User: The target is a bacterial cyclase, with this sequence: MDLMITAHIKSSYEEWKGLFDADAGPRGDLCDEARTMVGKVDERTAIIALFDVDMAALGQRLNDPEFQKMTEPYVDHHDVYTIEPMAPPG
The starting binder is a nanobody, numbered sequentially along its chain: DVQLVESGGGLVQAGGSLRVSCAASGRTSSINIMGWFRQAPGKEREFVAAISLLIGYMYYADSVKGRFTISRDSAKNTVYLQMNSLKPEDTAVYYCAAIAGLTVGRKDLRGLVDYWGQGTQVTVSS

A model of the two together, with the target as the first chain:
């Protein structure tokens, strides 16, 4: 499943981005990391595209207390959207 | 529209356990989060627990962590709240809630609720 995510950041963007980049290994177990995209909206907001996401594995990681403890200083919450390619005939 | 029907409330002794259920019907494909709030007499309705139906991400209020467990059935139309180690301060009307949006990590879901159930009474005697 492909996802678009808005990250609502409570650290600086740079601090959050450092954490995000450091998590690339474990994230690659959940999705096609080579296709991952990140955009900076402002100091408190990033947009993330994840592709080919294993939704069950994502849920398990998000529920992991160690992951929650690691991310808590950096992220307030995420809004998550499922996305699909536009259908022809476009 | 979505209809939410709670069941399983009742009277239980302190230290006991109780399980409440919420069944959703109607346009349930539009619902991404289901959960529970509670309201004691003279108090505001407060968040208890919720689960993302798609991702399985679970939310718990600090006051219930370790004692309450939220879960969903495989059909994703029913959520359950298993309440263990109950205390008199858990006495309240428990309301099922449903949210159309999908979010992760929020501490306050109250302003996001789109649909409410009618409530089920839980009473914990000392």
């Amino acid at each position: 499943m492909d996802l678009m995510i808005t990250a609502h950041i409570k650290s600086s963007y740079e601090e959050w981005k450092g954490l995000f980049d450091a998590d690339a290994g474990p994230r690659g177990d959940l999705c096609d990391e080579a296709r991952t995209m990140v955009g900076k909206v402002d100091e408190r907001t990033a947009i993330i595209a994840l592709f080919d996401v294993d939704m069950a594995a994502l849920g398990q990681r998000l529920n992991d207390p160690e992951f929650q403890k690691m991310t808590e200083p950096y992220v307030d919450h995420h809004d998550v959207y499922t996305i699909e390619p536009m259908a022809p005939p476009g | 529209d979505v209809q939410l029907v709670e069941s399983g409330g009742g009277l239980v002794q302190a230290g006991g356990s109780l399980r409440v259920s919420c069944a959703a019907s109607g346009r349930t494909s539009s619902i991404n989060i289901m959960g529970w709030f509670r309201q004691a007499p003279g108090k505001e309705r407060e968040f208890v627990a919720a689960i993302s139906l798609l991702i399985g991400y679970m939310y718990y209020a600090d006051s219930v962590k370790g004692r309450f467990t939220i879960s969903r059935d495989s059909a994703k139309n029913t959520v359950y709240l298993q309440m263990n180690s109950l205390k008199p301060e858990d006495t309240a009307v428990y309301y099922c809630a449903a949210i159309a949006g999908l979010t992760v990590g929020r501490k306050d879901l109250r302003g996001l609720v789109d649909y409410w159930g009618q409530g089920t009474q839980v009473t914990v005697s000392s």

Advisor: All structures here are predicted, and every statement about binding rests on a computed assessment of them rather than a measurement.

User: What does T103W do? In the binder's CDR3, T103 hydrogen-bonds to the target's D79 and the backbone of H78.

Advisor: It is predicted to be severely damaging, so the starting design remains the reference. The mutant has no reliable docked position, probably because tryptophan is too bulky to lie against this target strand.

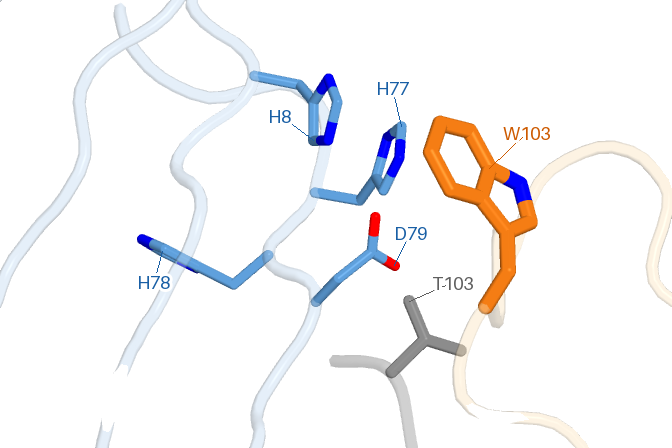
T103W overlaid on the earlier pose near target H77, H78 and D79, with the old side chain gray, the new one orange and target residues blue. The close-ups each come from a single predicted structure, whose polar contacts are dashed; the text follows the consensus of the predictions, so the two can differ.

User: What about I31N+Y57F+V104I+L112N? Binder Y57 and V104 rest against target L62, and V104 pairs backbones with target H78. I31 and L112 make no steady contact.

Advisor: This mutant is less likely to bind, by the model, and is set aside. Its placement is uncertain, and the loss cannot be assigned to any single substitution.

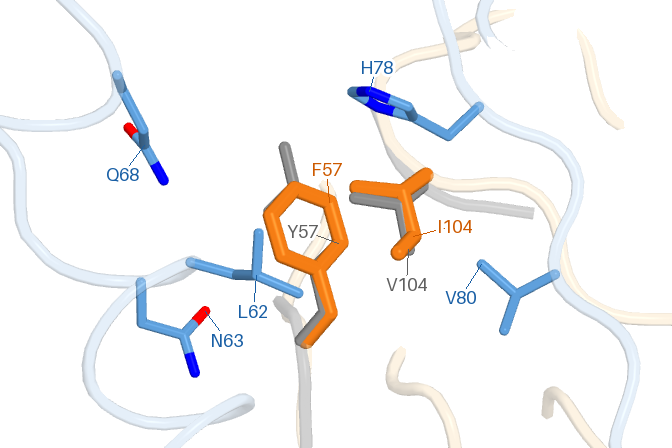
V104I and Y57F near target L62, N63 and H78.

User: And M58R+L102V+T103S+G105L? Binder M58 contacts target N63, L102 pairs with target V80, T103 bonds to H78 and D79, and G105 grazes D76 and H77.

Advisor: The calculation strongly disfavors it and finds no convincing complex. The substitutions disturb CDR2 and CDR3 together, so either loop could be responsible.

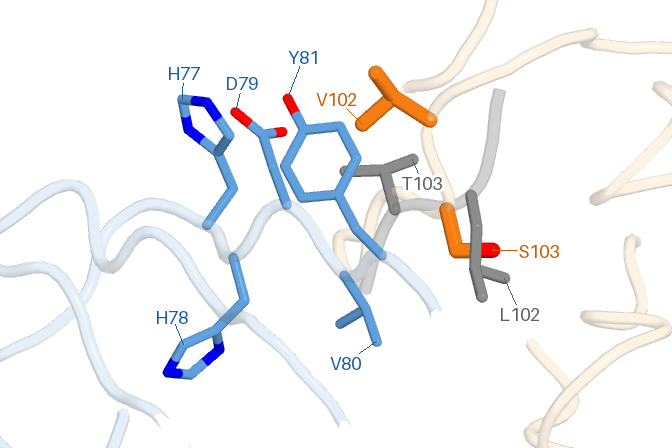
T103S and L102V beside the target strand from H77 to Y81.

User: How does V104Y fare? The binder's valine packs against target L62 while its backbone bonds to H78.

Advisor: It is expected to reduce affinity and is dropped. Tyrosine keeps those interactions, adds packing with target H78 and V80, and forms another hydrogen bond to H78. The contacts do not explain the loss, though the ring may fit awkwardly between helix and strand.

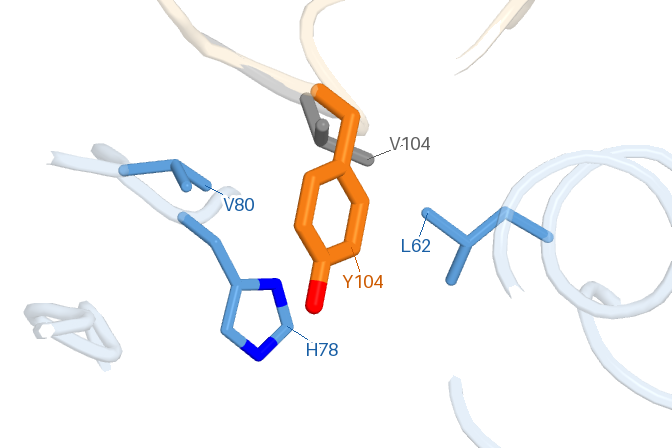
V104Y among target L62, H78 and V80.

User: What happens with Y57F alone, in CDR2, where the tyrosine leans on target L62?

Advisor: The substitution is predicted to be damaging. Phenylalanine still meets L62 and also touches target N63, so no packing partner is lost. The hydroxyl may suit a partly exposed site, but no steady bond accounts for its value.

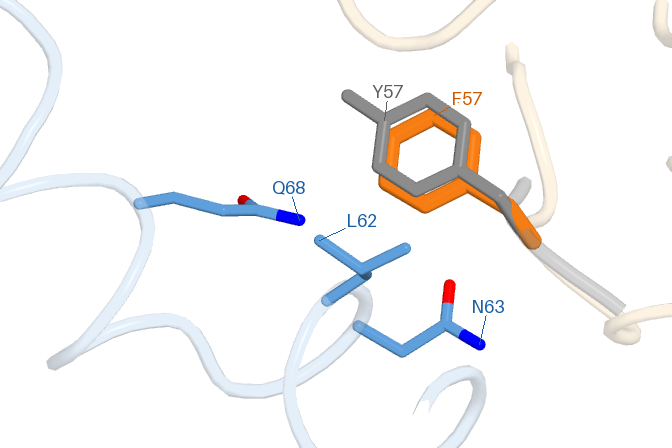
Y57F beside target L62, N63 and Q68.

User: Consider I55S+G56Y+V104F+R106T. Binder I55 touches target M55, G56 bonds to N63 through its backbone, and V104 meets L62 and H78. R106 packs and hydrogen-bonds with target H77 and forms a salt bridge with D79.

Advisor: By the model, this mutant is far less likely to bind, and no dependable pose emerges. Lost hydrophobic packing, a lost charge and crowding by the new rings could all contribute.

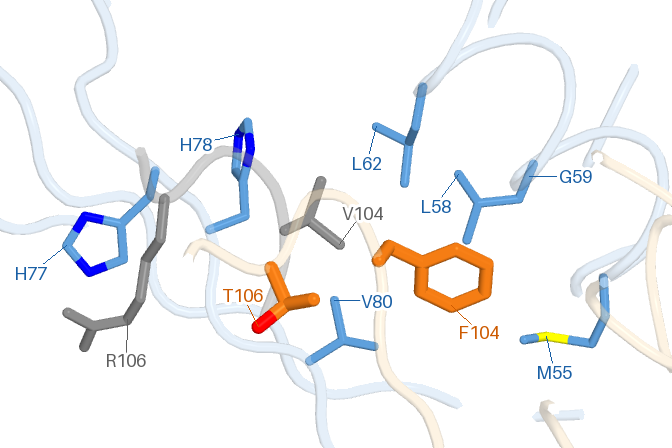
V104F and R106T near target L62, H77, H78 and V80.

User: What if Y57W changes the binder ring that lies against target L62?

Advisor: A large drop in affinity is expected. The model cannot place the nanobody with confidence, which suggests that the larger indole fits poorly against this helix. The reference keeps tyrosine.

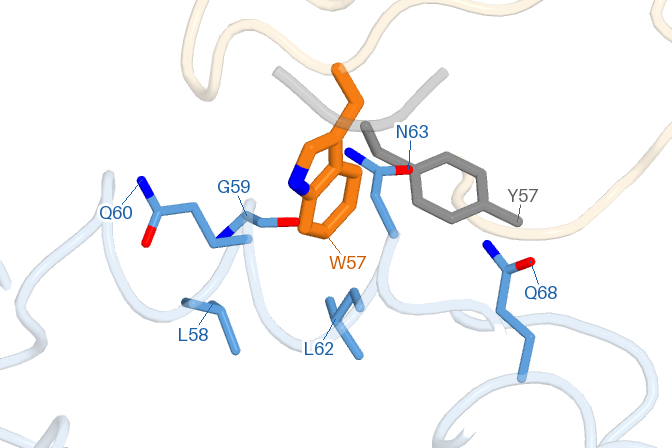
Y57W near target G59, L62 and N63.

User: How about L54Y+I55R+Y57P+V104L? Binder L54 and I55 cover target M55, Y57 and V104 flank target L62, and V104 also bonds to H78.

Advisor: It is heavily disfavored by the calculation, with no settled binding mode. Arginine brings charge to a hydrophobic patch and proline may distort CDR2, although neither is tested alone.

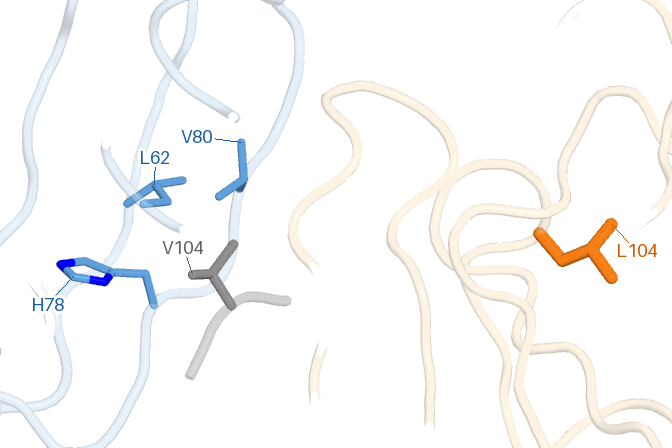
V104L overlaid on the earlier pose beside target L62, H78 and V80.

User: And V104S, replacing the binder valine that contacts target L62 and pairs with H78?

Advisor: This is predicted to be very damaging, and the pose becomes unreliable. Serine could still make the backbone bond, so the likely problem is the loss of nonpolar surface against L62, perhaps along with valine's preference for an extended backbone.

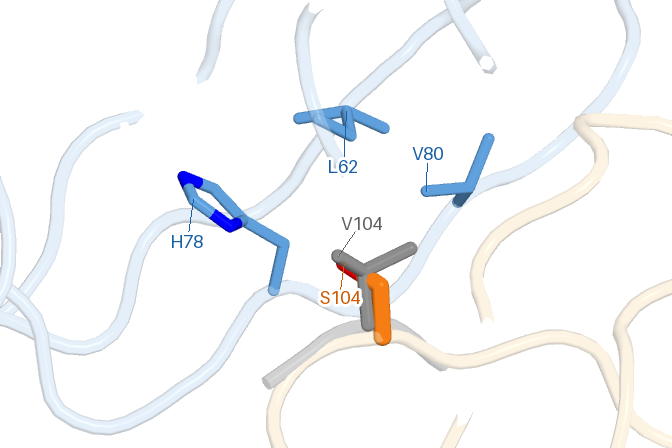
V104S facing target L62, H78 and V80.

User: What does M58L do? The binder's methionine packs against target N63 and bonds to it through the backbone.

Advisor: It is expected to enhance affinity, and this mutant becomes the reference. Leucine keeps the same interactions with N63. With no new contact to explain the gain, one possibility is that a less flexible side chain provides the packing at a lower cost in lost motion.

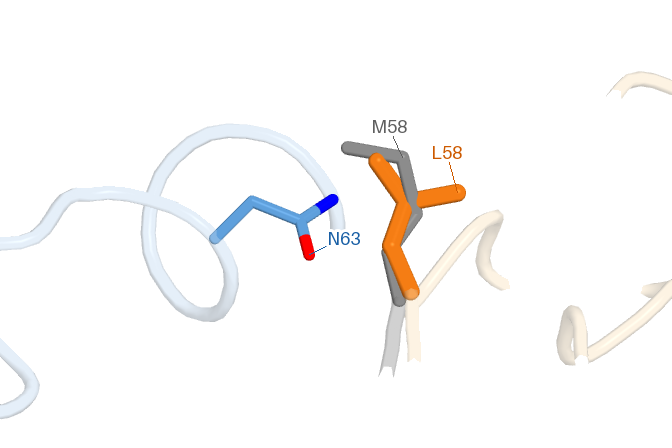
M58L next to target N63.

User: What about L102I? Binder L102 packs against target V80, and their backbones hydrogen-bond.

Advisor: The calculation disfavors it, so leucine stays. Isoleucine preserves both the packing and the bond, leaving the cause unclear. Branching closer to the backbone may simply match this surface less well.

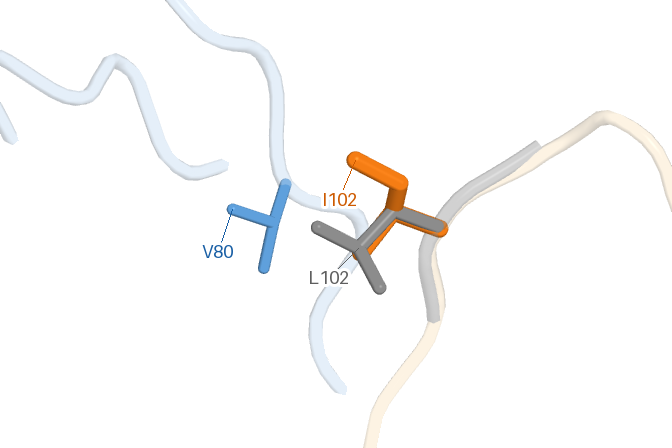
L102I against target V80.

User: And A100N, at a CDR3 position with no steady target contact?

Advisor: It is predicted to be tolerated, with essentially no change. Asparagine finds no partner on the target either, which probably explains the indifference. The reference retains alanine.

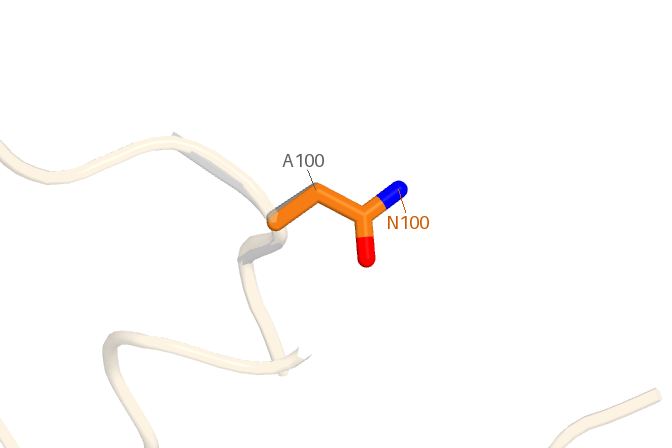
A100N, with no target residue close enough to be drawn.

User: How does G101K fare? This binder glycine also lacks a lasting contact with the target.

Advisor: The mutant is far more likely to bind, by the model, and is the new reference. Lysine packs along target D79, forms a salt bridge with it and hydrogen-bonds to target Y81. The gain probably comes from placing a long, positive side chain within reach of an acidic residue where glycine offered nothing.

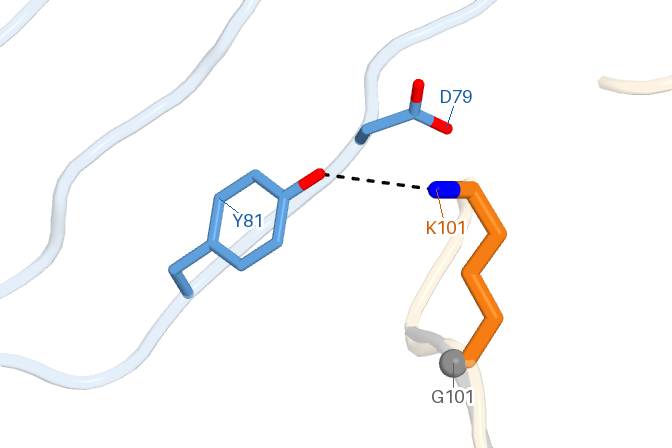
G101K with target D79 and Y81.

User: Consider I31V+T103V+V104I+G111P. Binder T103 bonds to target H78 and D79, V104 contacts L62 and H78, and I31 and G111 have no steady target partners.

Advisor: The combination is predicted to be advantageous, and all its substitutions are carried forward. I104 keeps the valine's contacts, V103 only brushes H78 and D79, and V31 and P111 stay off the interface. Binder I55 trades target V80 for target L58, while binder R106 loses its hydrogen bond to H77 and its salt bridge with D79.

The polar bonds of T103 and R106 therefore seem dispensable in this setting. Better hydrophobic fit or a stiffer CDR3 may compensate, but no single substitution can take the credit.

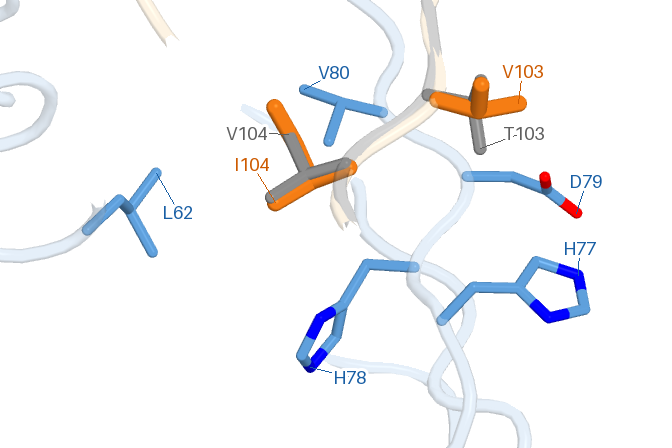
V104I and T103V near target L62, H78, D79 and V80.

User: What about I55V+L58N+K101N+G105Q? Binder I55 touches target M55 and L58, binder L58 contacts N63, K101 pairs with D79, and G105 skims D76 and H77.

Advisor: Affinity is expected to fall sharply, and no trustworthy complex is found. The mutant replaces both the lysine and the leucine that helped individually, a plausible cause that these joint changes cannot confirm.

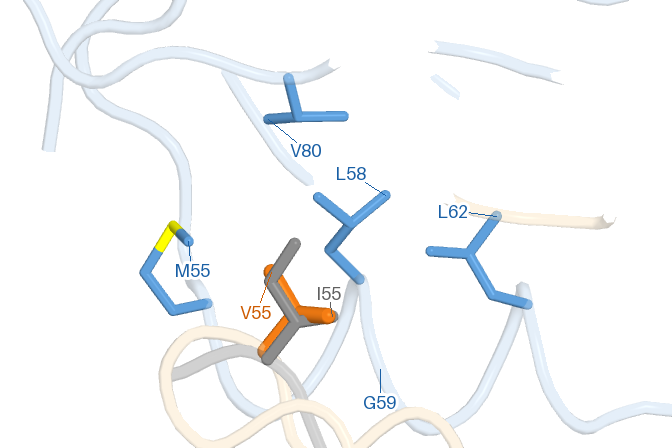
I55V near target M55, L58 and L62.

User: What does G56P do? The binder glycine's backbone hydrogen-bonds to target N63.

Advisor: It is disfavored by the calculation, and glycine stays. Proline keeps that bond and touches target A56, but binder L54 loses its contact with target M1 and binder L58 stops packing against N63. Binder K107 also comes close to the like-charged target K10. The rigid ring probably shifts how the nanobody sits.

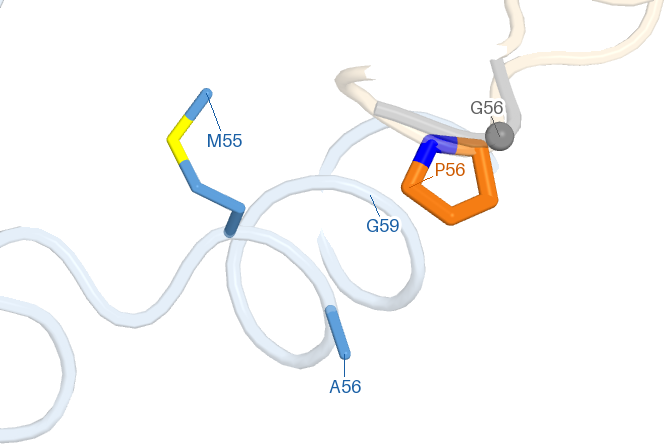
G56P near target M55, A56 and G59.

User: And L58S, where the binder's leucine packs against target N63 and bonds to it through the backbone?

Advisor: The predicted damage is large, so the reference stands. Serine retains the backbone bond but loses the packing. Since methionine and leucine both supply that packing, the position seems to need a sizeable nonpolar side chain even beside a polar partner.

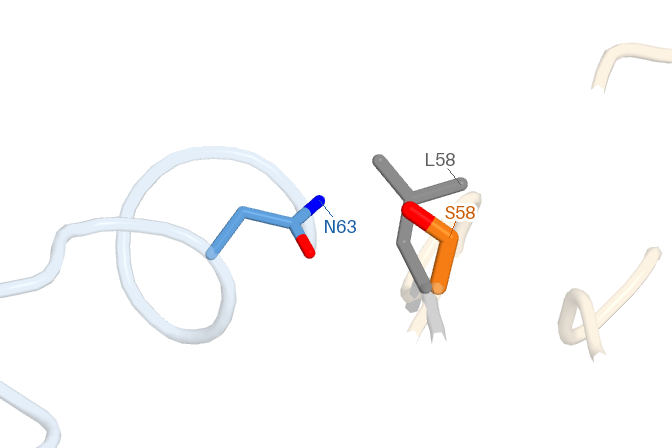
L58S next to target N63.

User: How about Y57L+L102F+I104V+G105E? Binder Y57 and I104 touch target L62, I104 and L102 pair with H78 and V80 respectively, and G105 lies lightly against D76 and H77.

Advisor: The model makes this mutant much less likely to bind. The old packing and backbone bonds at these positions largely survive, while L57 adds target N63, V104 packs against H78 and V80, and E105 hydrogen-bonds to H78. However, binder L54 lets go of target M1 and M55, and binder I55 loses target L58. Loosening that hydrophobic patch may outweigh the additions, though the responsible substitution is unknown.

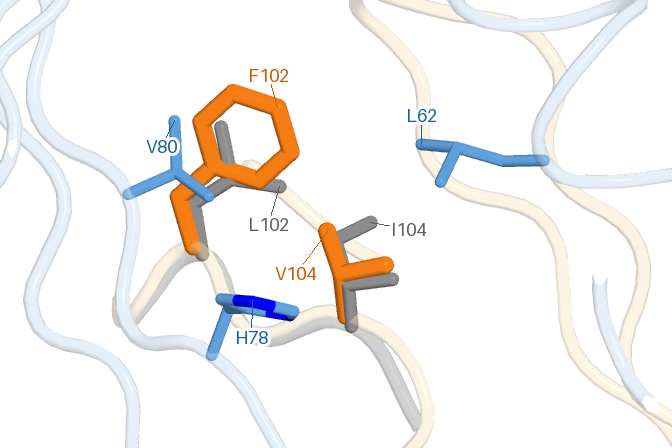
I104V and L102F near target L62, H78 and V80.

User: Which design is best overall?

Advisor: The reference carrying I31V+M58L+G101K+T103V+V104I+G111P is far more likely to bind than the starting design, by the model, and its interface is predicted with confidence.

Its sequence is: DVQLVESGGGLVQAGGSLRVSCAASGRTSSVNIMGWFRQAPGKEREFVAAISLLIGYLYYADSVKGRFTISRDSAKNTVYLQMNSLKPEDTAVYYCAAIAKLVIGRKDLRPLVDYWGQGTQVTVSS

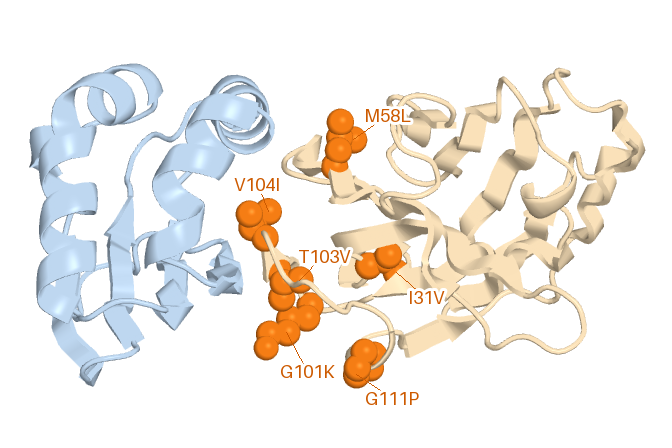
The final complex, with the target pale blue, the binder pale orange and side chains that differ from the start as orange spheres.

User: What does this target want from a binder?

Advisor: The predictions favor CDR2 covering the target's helical surface while CDR3 pairs with its strand. In CDR2, that means hydrophobic L54 and I55 over target M55, glycine at 56, tyrosine at 57 against target L62, and leucine at 58 against target N63, which also bonds to the loop's backbone.

In CDR3, they favor lysine at 101 for target D79, leucine at 102 against V80, and a compact threonine or valine at 103. Position 104 suits valine or isoleucine against L62, with the backbones of 102 and 104 bonded to the strand. Binder R106 rests on target H77.

The calculation disfavors tryptophan at 57 or 103, phenylalanine at 57, proline at 56, serine at 58 or 104, isoleucine at 102 and tyrosine at 104. It also gives little reward for added contacts when they come with a looser hold on the hydrophobic patch around target M55.